Biochemist: The target is a bacterial polymerase nucleotidyl transferase domain-containing protein: MVEGVLTMQEKELKIIERFKNLVSQKVKIYELRIFGSRVRGNATEESDLDVFLVVYRLDHSTEKYISDCAWEAGFPEDIIIIPVTISLDTLRNSPIRESVFIKNVYREGIAV

The starting binder is a nanobody: EVQLVESGGGLVQAGGSLRLSCVASGIIFSSGIMAWYRQPPGNERDWVATIYGRGTDYADSVKGRFTVSRDNAKNTLYLQMNSLEPEDTATYYCWDARDNIWGQGTLVTVSS

In silico complex, binder last:
């Protein structure tokens, strides 16, 4: 059972599941988490969904495909999905691992 | 292969401002993770700022003074540095998560 305001999050969760399913058709996902600047306060656009996406292989073509999937999943609902993508190898083997951003995504993000 | 080239460094008086640029080679559109790091003379490389999707995070030491932004049409990441202090003296590095690559660095010297 997902904690939080279930009614407010049900639309977002369905949209993210559609996004995840679309991406998975061509890209192997390690992990996906919802996070976002809207949790930190007044975002300029309340319709943005920030999604942290860890994949096994990341290059220009997979980045483009993921972006296309985000648009496809979000467009029917007038919601902008912003995929923030990193490869598992980079997450484990670069200084970004220790950044405030990564720590916050794992502390506060909602796994899907 | 993608390359990152930083520019905009130089000598500036305390209280002054500089804008750093990081230009990526090739056709790069990224809403993913990019970051600025800095290496003070004789010290380890420290995180400065991260941009991801439409969000940003900053190290406490630069919050309110530095702003990271990007122009995807120009494949360029920016770091606007205001109210510079001598402790900001460092070589500043641009980092891109997609390819896990670093630029060569640009030196910023802040005189007291």
């Amino acid at each position: 059972m997902v904690e939080g305001v279930l009614t407010m999050q049900e639309k977002e969760l369905k949209i993210i599941e559609r996004f995840k399913n679309l991406v998975s058709q061509k890209v192997k996902i390690y992990e996906l988490r919802i996070f976002g600047s809207r949790v930190r306060g007044n975002a300029t656009e309340e319709s943005d969904l920030d999604v942290f996406l860890v994949v096994y292989r990341l290059d220009h073509s997979t980045e483009k495909y993921i972006s296309d999937c985000a648009w496809e999943a979000g467009f029917p609902e007038d919601i902008i999905i912003i995929p923030v993508t990193i490869s598992l190898d980079t997450l484990r083997n670069s200084p970004i691992r220790e950044s405030v951003f990564i720590k916050n995504v794992y502390r506060e993000g909602i796994a899907v | 292969e993608v390359q990152l080239v930083e520019s905009g460094g130089g000598l500036v008086q305390a209280g002054g401002s500089l804008r750093l640029s990081c230009v990526a080679s090739g056709i790069i559109f990224s809403s993913g993770i990019m970051a600025w790091y800095r290496q003070p003379p004789g010290n380890e490389r420290d995180w400065v700022a991260t941009i991801y999707g439409r969000g940003t995070d900053y190290a406490d030491s630069v919050k309110g003074r530095f702003t990271v932004s990007r122009d995807n049409a120009k494949n360029t990441l920016y770091l606007q540095m205001n109210s510079l202090e001598p402790e900001d003296t460092a070589t500043y590095y641009c980092w891109d998560a997609r390819d896990n690559i670093w630029g060569q660095g640009t030196l910023v010297t802040v005189s007291s």

How does it sit?

Structural biologist: All structures and binding outcomes here are computed, not measured. Numbering is sequential along each chain, not an antibody scheme. The binder's Ile33, Trp95 and Ala97 cover a hydrophobic patch formed by target Val84, Ile86 and Ile96, while its framework meets target Pro95 and Val100. In CDR2, Tyr52 lies against target Phe35, Val84 and Phe101. Binder Arg54 and Arg98 form salt bridges with target Asp48 and Glu63, respectively.

Biochemist: How would you characterise the impact of Ala97 to Tyr, in CDR3, on the bound state?

Structural biologist: It is predicted to be greatly destabilised. Alanine rests against target Ile86. Tyrosine reaches instead to target Leu58 and Glu63, hydrogen bonding to the latter, and binder Arg98 loses its packing against both. The ring probably crowds its neighbour, so we keep the starting design.

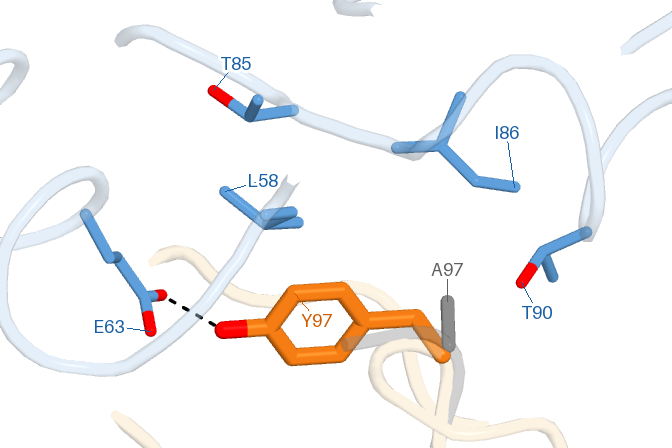
Ala97 to Tyr near target Leu58, Glu63 and Ile86, with the old side chain gray, the new one orange and target residues blue. Here and below, any dashes link polar atoms that lie close in one sampled model; the text counts only contacts that most of the models share.

Biochemist: After Gly32 to Ile, in CDR1, does the binder bind more or less avidly?

Structural biologist: Apparently neither; predicted binding is about the same. Glycine only grazes target Glu63, whereas isoleucine packs against it, and binder Ser31 gains a backbone hydrogen bond with target Thr85. However, binder Arg98 loses packing on target His60 and Glu63. The changes may cancel, and the mutation is not kept.

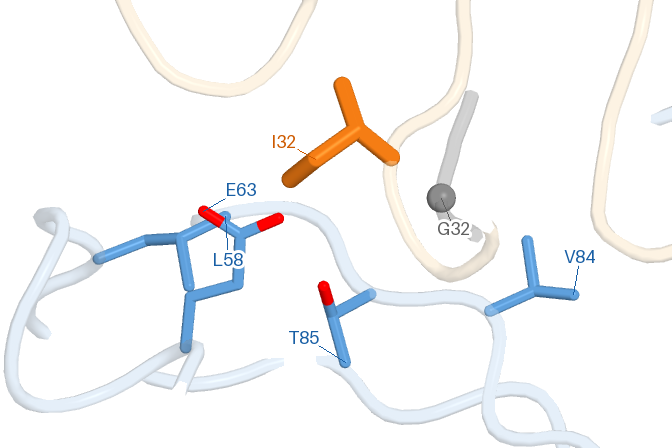
Gly32 to Ile beside target Glu63, Val84 and Thr85.

Biochemist: Would Gly53 to Leu, in CDR2, hurt the binder's grip?

Structural biologist: Yes, it is predicted to weaken it severely. Glycine just brushes target Ile82 and Val84, and with leucine the complex cannot be placed reliably. There may be no room for a side chain, or the loop may need glycine's backbone freedom.

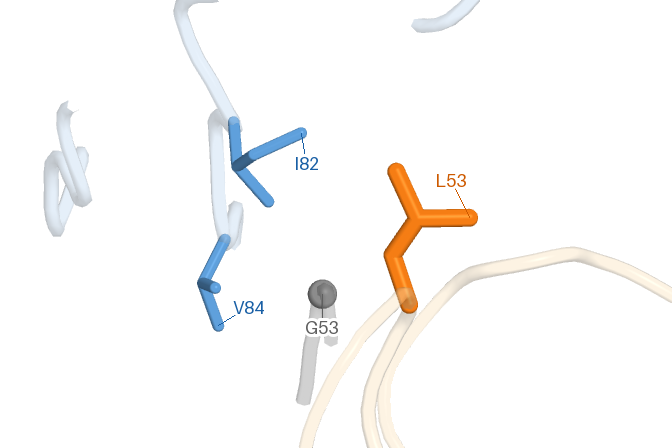
Gly53 to Leu near target Ile82 and Val84.

Biochemist: Does Tyr52 to Phe, together with Asn100 to Lys in CDR3, make this a weaker binder?

Structural biologist: Yes, weaker by prediction. Phenylalanine keeps tyrosine's contacts with target Phe35 and Phe101 but loses Val84. Lysine still touches target Thr90, as asparagine does, and adds a salt bridge to target Asp89, while binder Ala97 leaves target Ile86. An exposed salt bridge may be worth little, but this design alone cannot assign the blame.

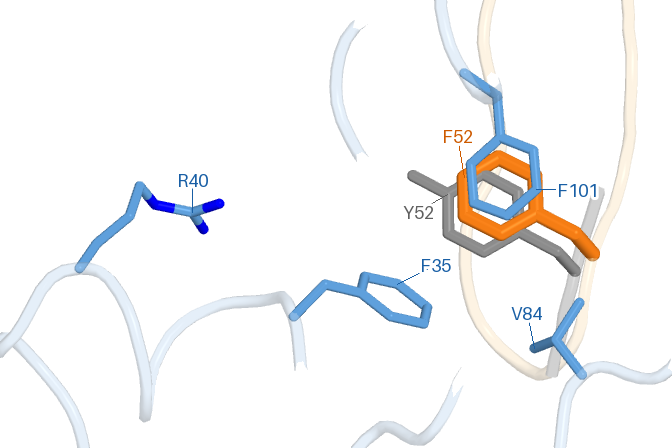
Tyr52 to Phe among target Phe35, Arg40, Val84 and Phe101.

Biochemist: Is it correct that Tyr52 to Phe alone outperforms the running best?

Structural biologist: No, predicted performance is on par, so tyrosine stays. The ring again meets target Phe35 and Phe101 without Val84, and binder Asp57 loses contact with target Phe101. The hydroxyl seems dispensable, which points to Lys100, or the combination, as the previous design's problem.

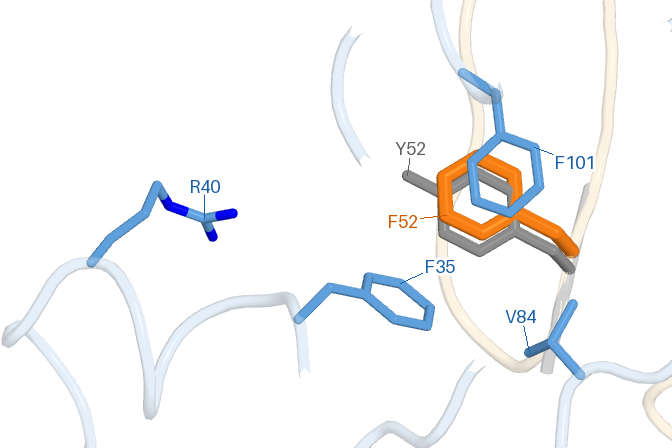
Tyr52 to Phe with target Phe35, Val84 and Phe101.

Biochemist: How do Gly53 to Val and Asn100 to Gly together alter the interaction?

Structural biologist: It is greatly diminished in the prediction, with no dependable binding arrangement. Valine adds branched bulk beside target Ile82 and Val84, and glycine removes the side chain that touches target Thr90. The leucine result makes me suspect position 53, though either mutation could contribute.

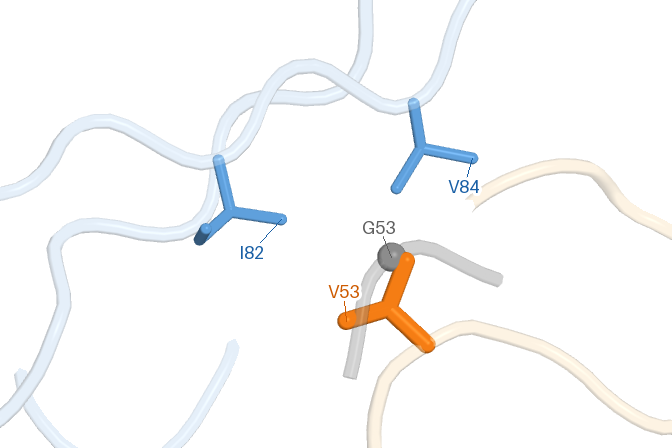
Gly53 to Val near target Ile82 and Val84.

Biochemist: What does Tyr52 to Leu do to the bound state?

Structural biologist: It is predicted to destabilise it greatly. Leucine retains target Val84 and Phe101 but loses Phe35. Since phenylalanine keeps that contact and is tolerated, I infer that a flat aromatic ring spanning the target's two phenylalanines matters more than hydrophobicity alone.

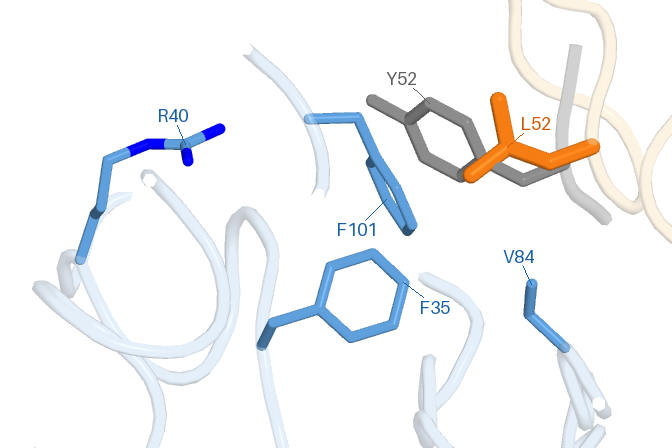
Tyr52 to Leu with target Phe35, Val84 and Phe101.

Biochemist: After Gly53 to Asp, is binding more or less avid?

Structural biologist: Much less avid, the prediction suggests, and the binder's placement is again uncertain. A carboxylate would be a poor neighbour for target Ile82 and Val84. But hydrophobic replacements fare badly too, so limited space or backbone geometry is the likelier common cause.

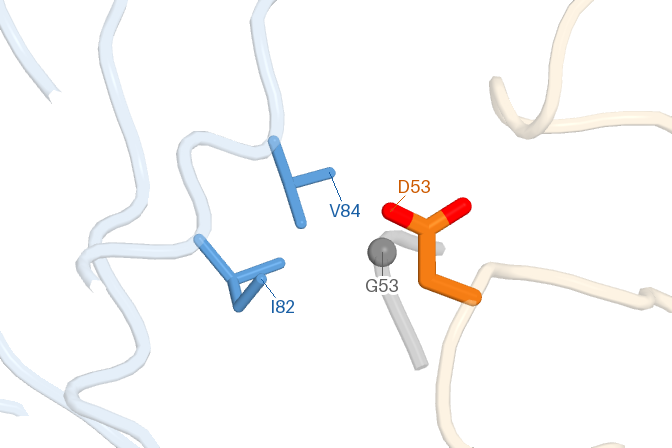
Gly53 to Asp near target Ile82 and Val84.

Biochemist: Would Gly32 to Thr hurt the grip?

Structural biologist: No, it is predicted to improve it, and this design becomes the running best. Where glycine hardly reaches target Glu63, threonine hydrogen bonds to it through both backbone and side chain. Binder Ser31 also gains a hydrogen bond to that glutamate and packs against target Pro83. Binder Trp95 and Arg98 lose some packing, on target Ser94 and His60 respectively. The similarly branched isoleucine brings no benefit, so the hydroxyl, a good donor for a carboxylate, probably makes the difference.

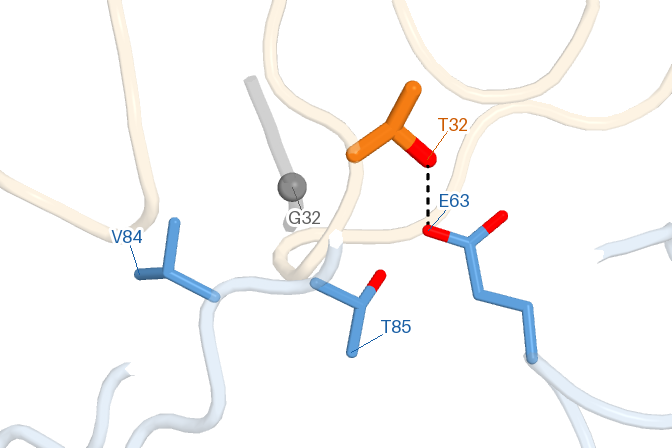
Gly32 to Thr beside target Glu63, Val84 and Thr85.

Biochemist: With Thr32 in place, do Ile27 to Thr and Ser30 to Ile, both in CDR1, make a weaker binder?

Structural biologist: Not weaker; stronger, in fact, as predicted, and both carry forward into the running best. Position 27 trades packing against target His60 for a hydrogen bond to it. Position 30 goes from a glancing contact with target Pro83 to packing on target Ile82. Each side chain suits its partner, one polar and one hydrophobic, but their contributions cannot be separated.

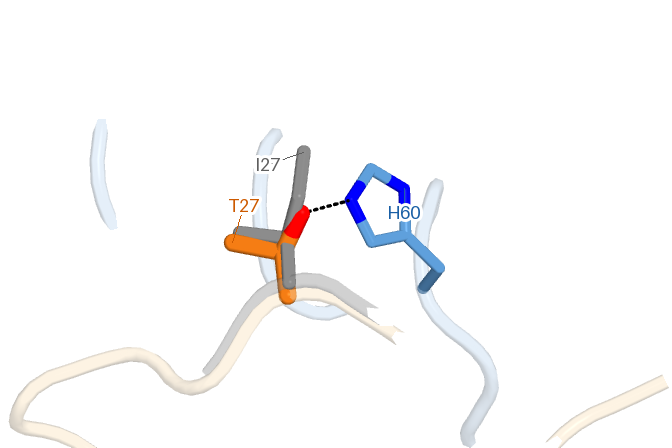
Ile27 to Thr beside target His60.

Biochemist: Does Ser31 to Asp outperform that running best?

Structural biologist: No, it is predicted to underperform badly. Serine hydrogen bonds to target Glu63, packs on Pro83 and makes backbone hydrogen bonds with Thr85. Aspartate retains only a faint contact with Glu63. Binder Phe29 also loses target Glu63 and Lys64, and binder Ile30 loses target Ile82. Repulsion between the carboxylates plausibly pushes the loop away.

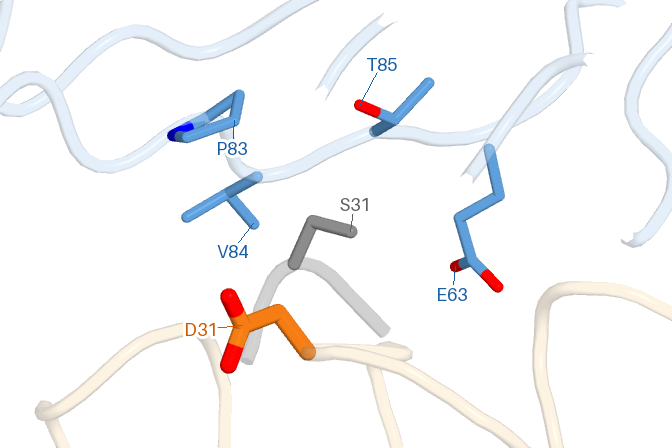
Ser31 to Asp near target Glu63, Pro83 and Thr85.

Biochemist: How does Ser31 to Leu, with Thr50 to Asp in CDR2, alter the interaction?

Structural biologist: The predicted interaction is greatly diminished. Leucine keeps the backbone pairing with target Thr85 and reaches target Ser67, but has no hydroxyl for target Glu63. Binder Thr27 and Thr32 also lose hydrogen bonds, to target His60 and Glu63. Asp50 bonds to target Ser99, which threonine only skims, but brings charge near target Ile96. Either mutation could be costly.

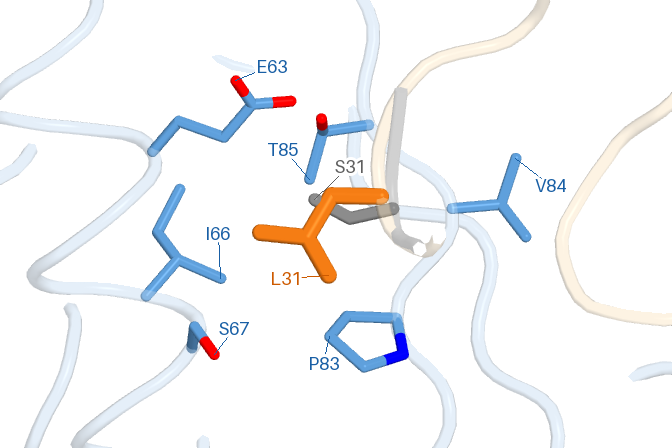
Ser31 to Leu near target Glu63, Ser67, Pro83 and Thr85.

Biochemist: How would you characterise the impact of Thr27 to Val with Phe29 to Asn, both in CDR1?

Structural biologist: The bound state is predicted to be destabilised. Valine touches target His60 but cannot hydrogen bond as threonine does. Phe29 lies across the target's helix at His60, Glu63 and Lys64, and asparagine exchanges that broad coverage for a hydrogen bond to Glu63. Binder Ser31 loses its own bond to that glutamate, so the newcomer may merely displace an existing donor. The mutations share the suspicion.

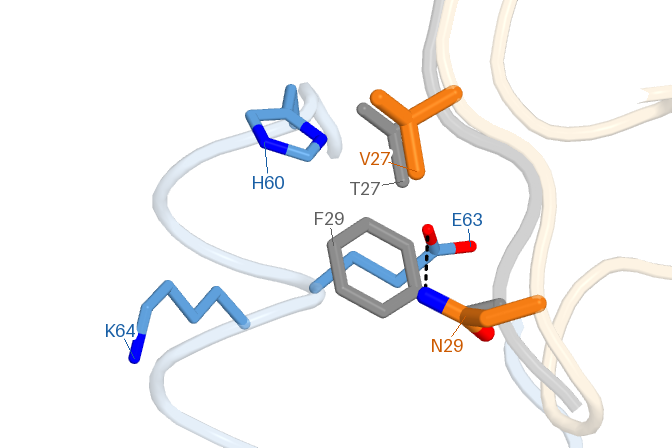
Phe29 to Asn and Thr27 to Val against target His60, Glu63 and Lys64.

Biochemist: After Trp95 to Leu and Ala97 to Leu, in CDR3, is binding more or less avid?

Structural biologist: Far less avid, by prediction. Tryptophan covers target Thr90 and Ile96, while Leu95 makes no lasting contact. Leu97 meets target Ile96 instead of Ile86. CDR1 also loses contacts with target His60 and Lys64, suggesting that the binder shifts. Shape seems to matter on this hydrophobic patch, though neither mutation is isolated.

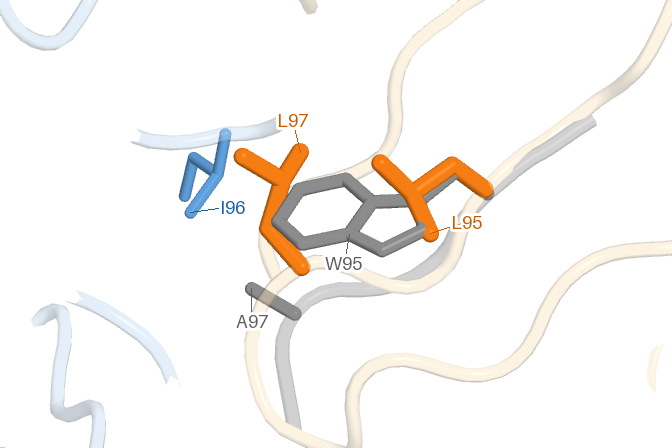
Ala97 to Leu and Trp95 to Leu near target Ile96, with the old binder laid onto the new pose.

Biochemist: Would Ala97 to Lys hurt the grip?

Structural biologist: Yes, a large loss is predicted, and no convincing pose emerges. A long, charged side chain replaces the methyl group against target Ile86. Taken with the tyrosine and leucine designs, this suggests that the position needs to stay small.

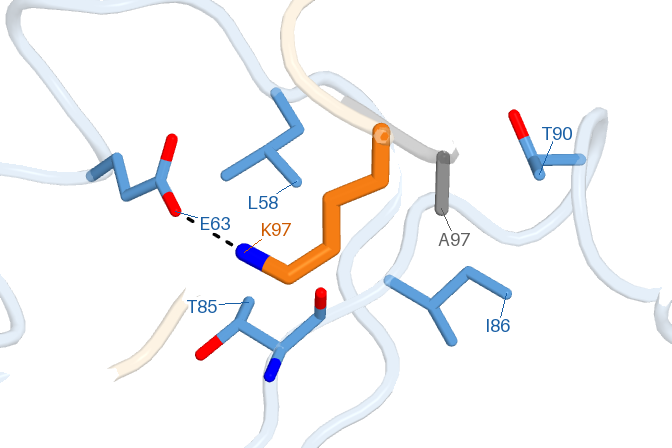
Ala97 to Lys near target Leu58, Glu63 and Ile86.

Biochemist: Do Ala35 to Val in CDR1 and Arg54 to Lys in CDR2 make a weaker binder?

Structural biologist: Yes, a weaker one is predicted. Alanine has no stable target contact, and valine only just reaches target Ile96. Lysine preserves the salt bridge to target Asp48 but not arginine's packing against it. Binder Ile30 and Ser31 also lose target Ile82 and Glu63, respectively. The contacts don't reveal which mutation is responsible.

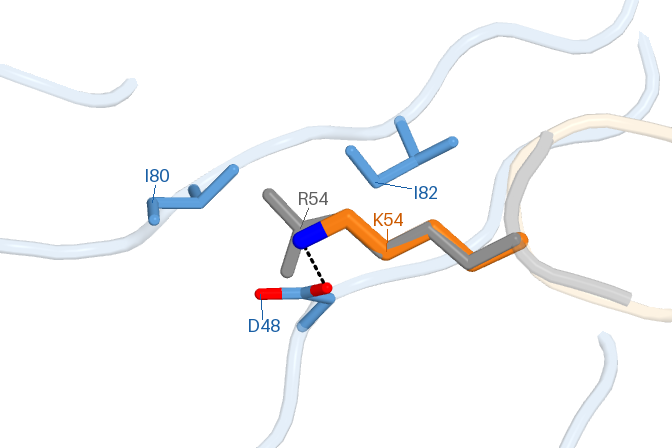
Arg54 to Lys near target Asp48, Ile80 and Ile82.

Biochemist: Is it correct that Thr32 to Ser outperforms the running best?

Structural biologist: No, they are predicted to be on par, and threonine stays. Serine preserves the backbone and side-chain hydrogen bonds to target Glu63, although binder Ser31 loses some contact with target Glu63 and Thr85. This supports the hydroxyl, more than the methyl group, as the useful feature.

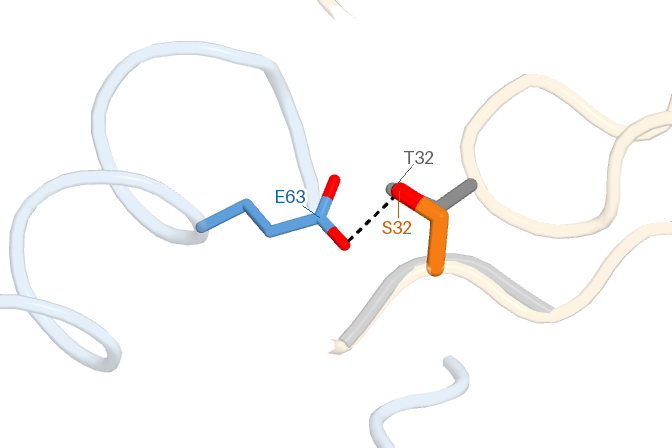
Thr32 to Ser beside target Glu63.

Biochemist: How do Thr27 to Leu and Tyr52 to Leu together alter the interaction?

Structural biologist: It is diminished in the prediction. Leu27 gives up the hydrogen bond to target His60 and scarcely touches it. Leu52 again misses target Phe35, and binder Ile33 loses target Ile96. The earlier result for Leu52 alone makes it the likely liability, leaving Leu27's share unclear.

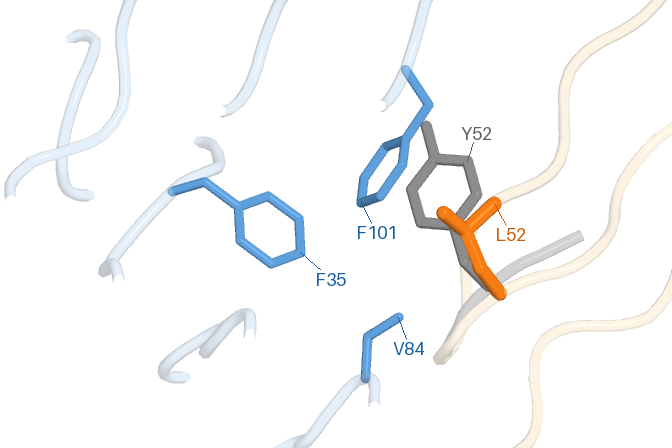
Tyr52 to Leu with target Phe35, Val84 and Phe101.

Biochemist: Which design is best overall?

Structural biologist: The one carrying Ile27 to Thr, Ser30 to Ile and Gly32 to Thr, all in CDR1. It is predicted to bind far better than the start, with a confidently modelled interface: EVQLVESGGGLVQAGGSLRLSCVASGTIFISTIMAWYRQPPGNERDWVATIYGRGTDYADSVKGRFTVSRDNAKNTLYLQMNSLEPEDTATYYCWDARDNIWGQGTLVTVSS

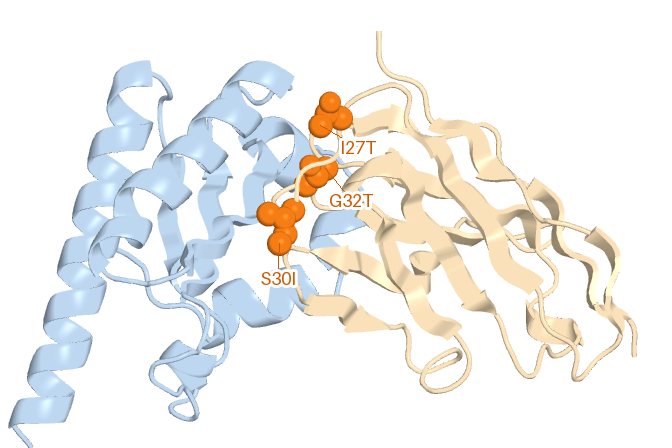
The final complex, with the target pale blue, the binder pale orange and the side chains that differ from the start as orange spheres.

Biochemist: So what does this target want from a binder?

Structural biologist: The predictions favor small hydroxyl side chains facing target Glu63: serine at binder position 31, which also pairs with the backbone of target Thr85, and threonine or serine at 32. Around them, they favor Thr27 for target His60 together with Ile30 for target Ile82, and Phe29 lying across the helix.

On the hydrophobic surface, they favor an aromatic ring at binder position 52 spanning target Phe35 and Phe101, with glycine at 53 and alanine at 97. The best design also retains Ile33 and Trp95 against target Ile96, and Arg54 and Arg98 paired with target Asp48 and Glu63, though none of these is mutated alone.

They argue against added bulk at binder positions 53 and 97, negative charge at 31, and replacing broad aromatic contacts with smaller side chains. A new hydrogen bond or salt bridge is no assurance of better predicted binding when existing contacts are lost along the way.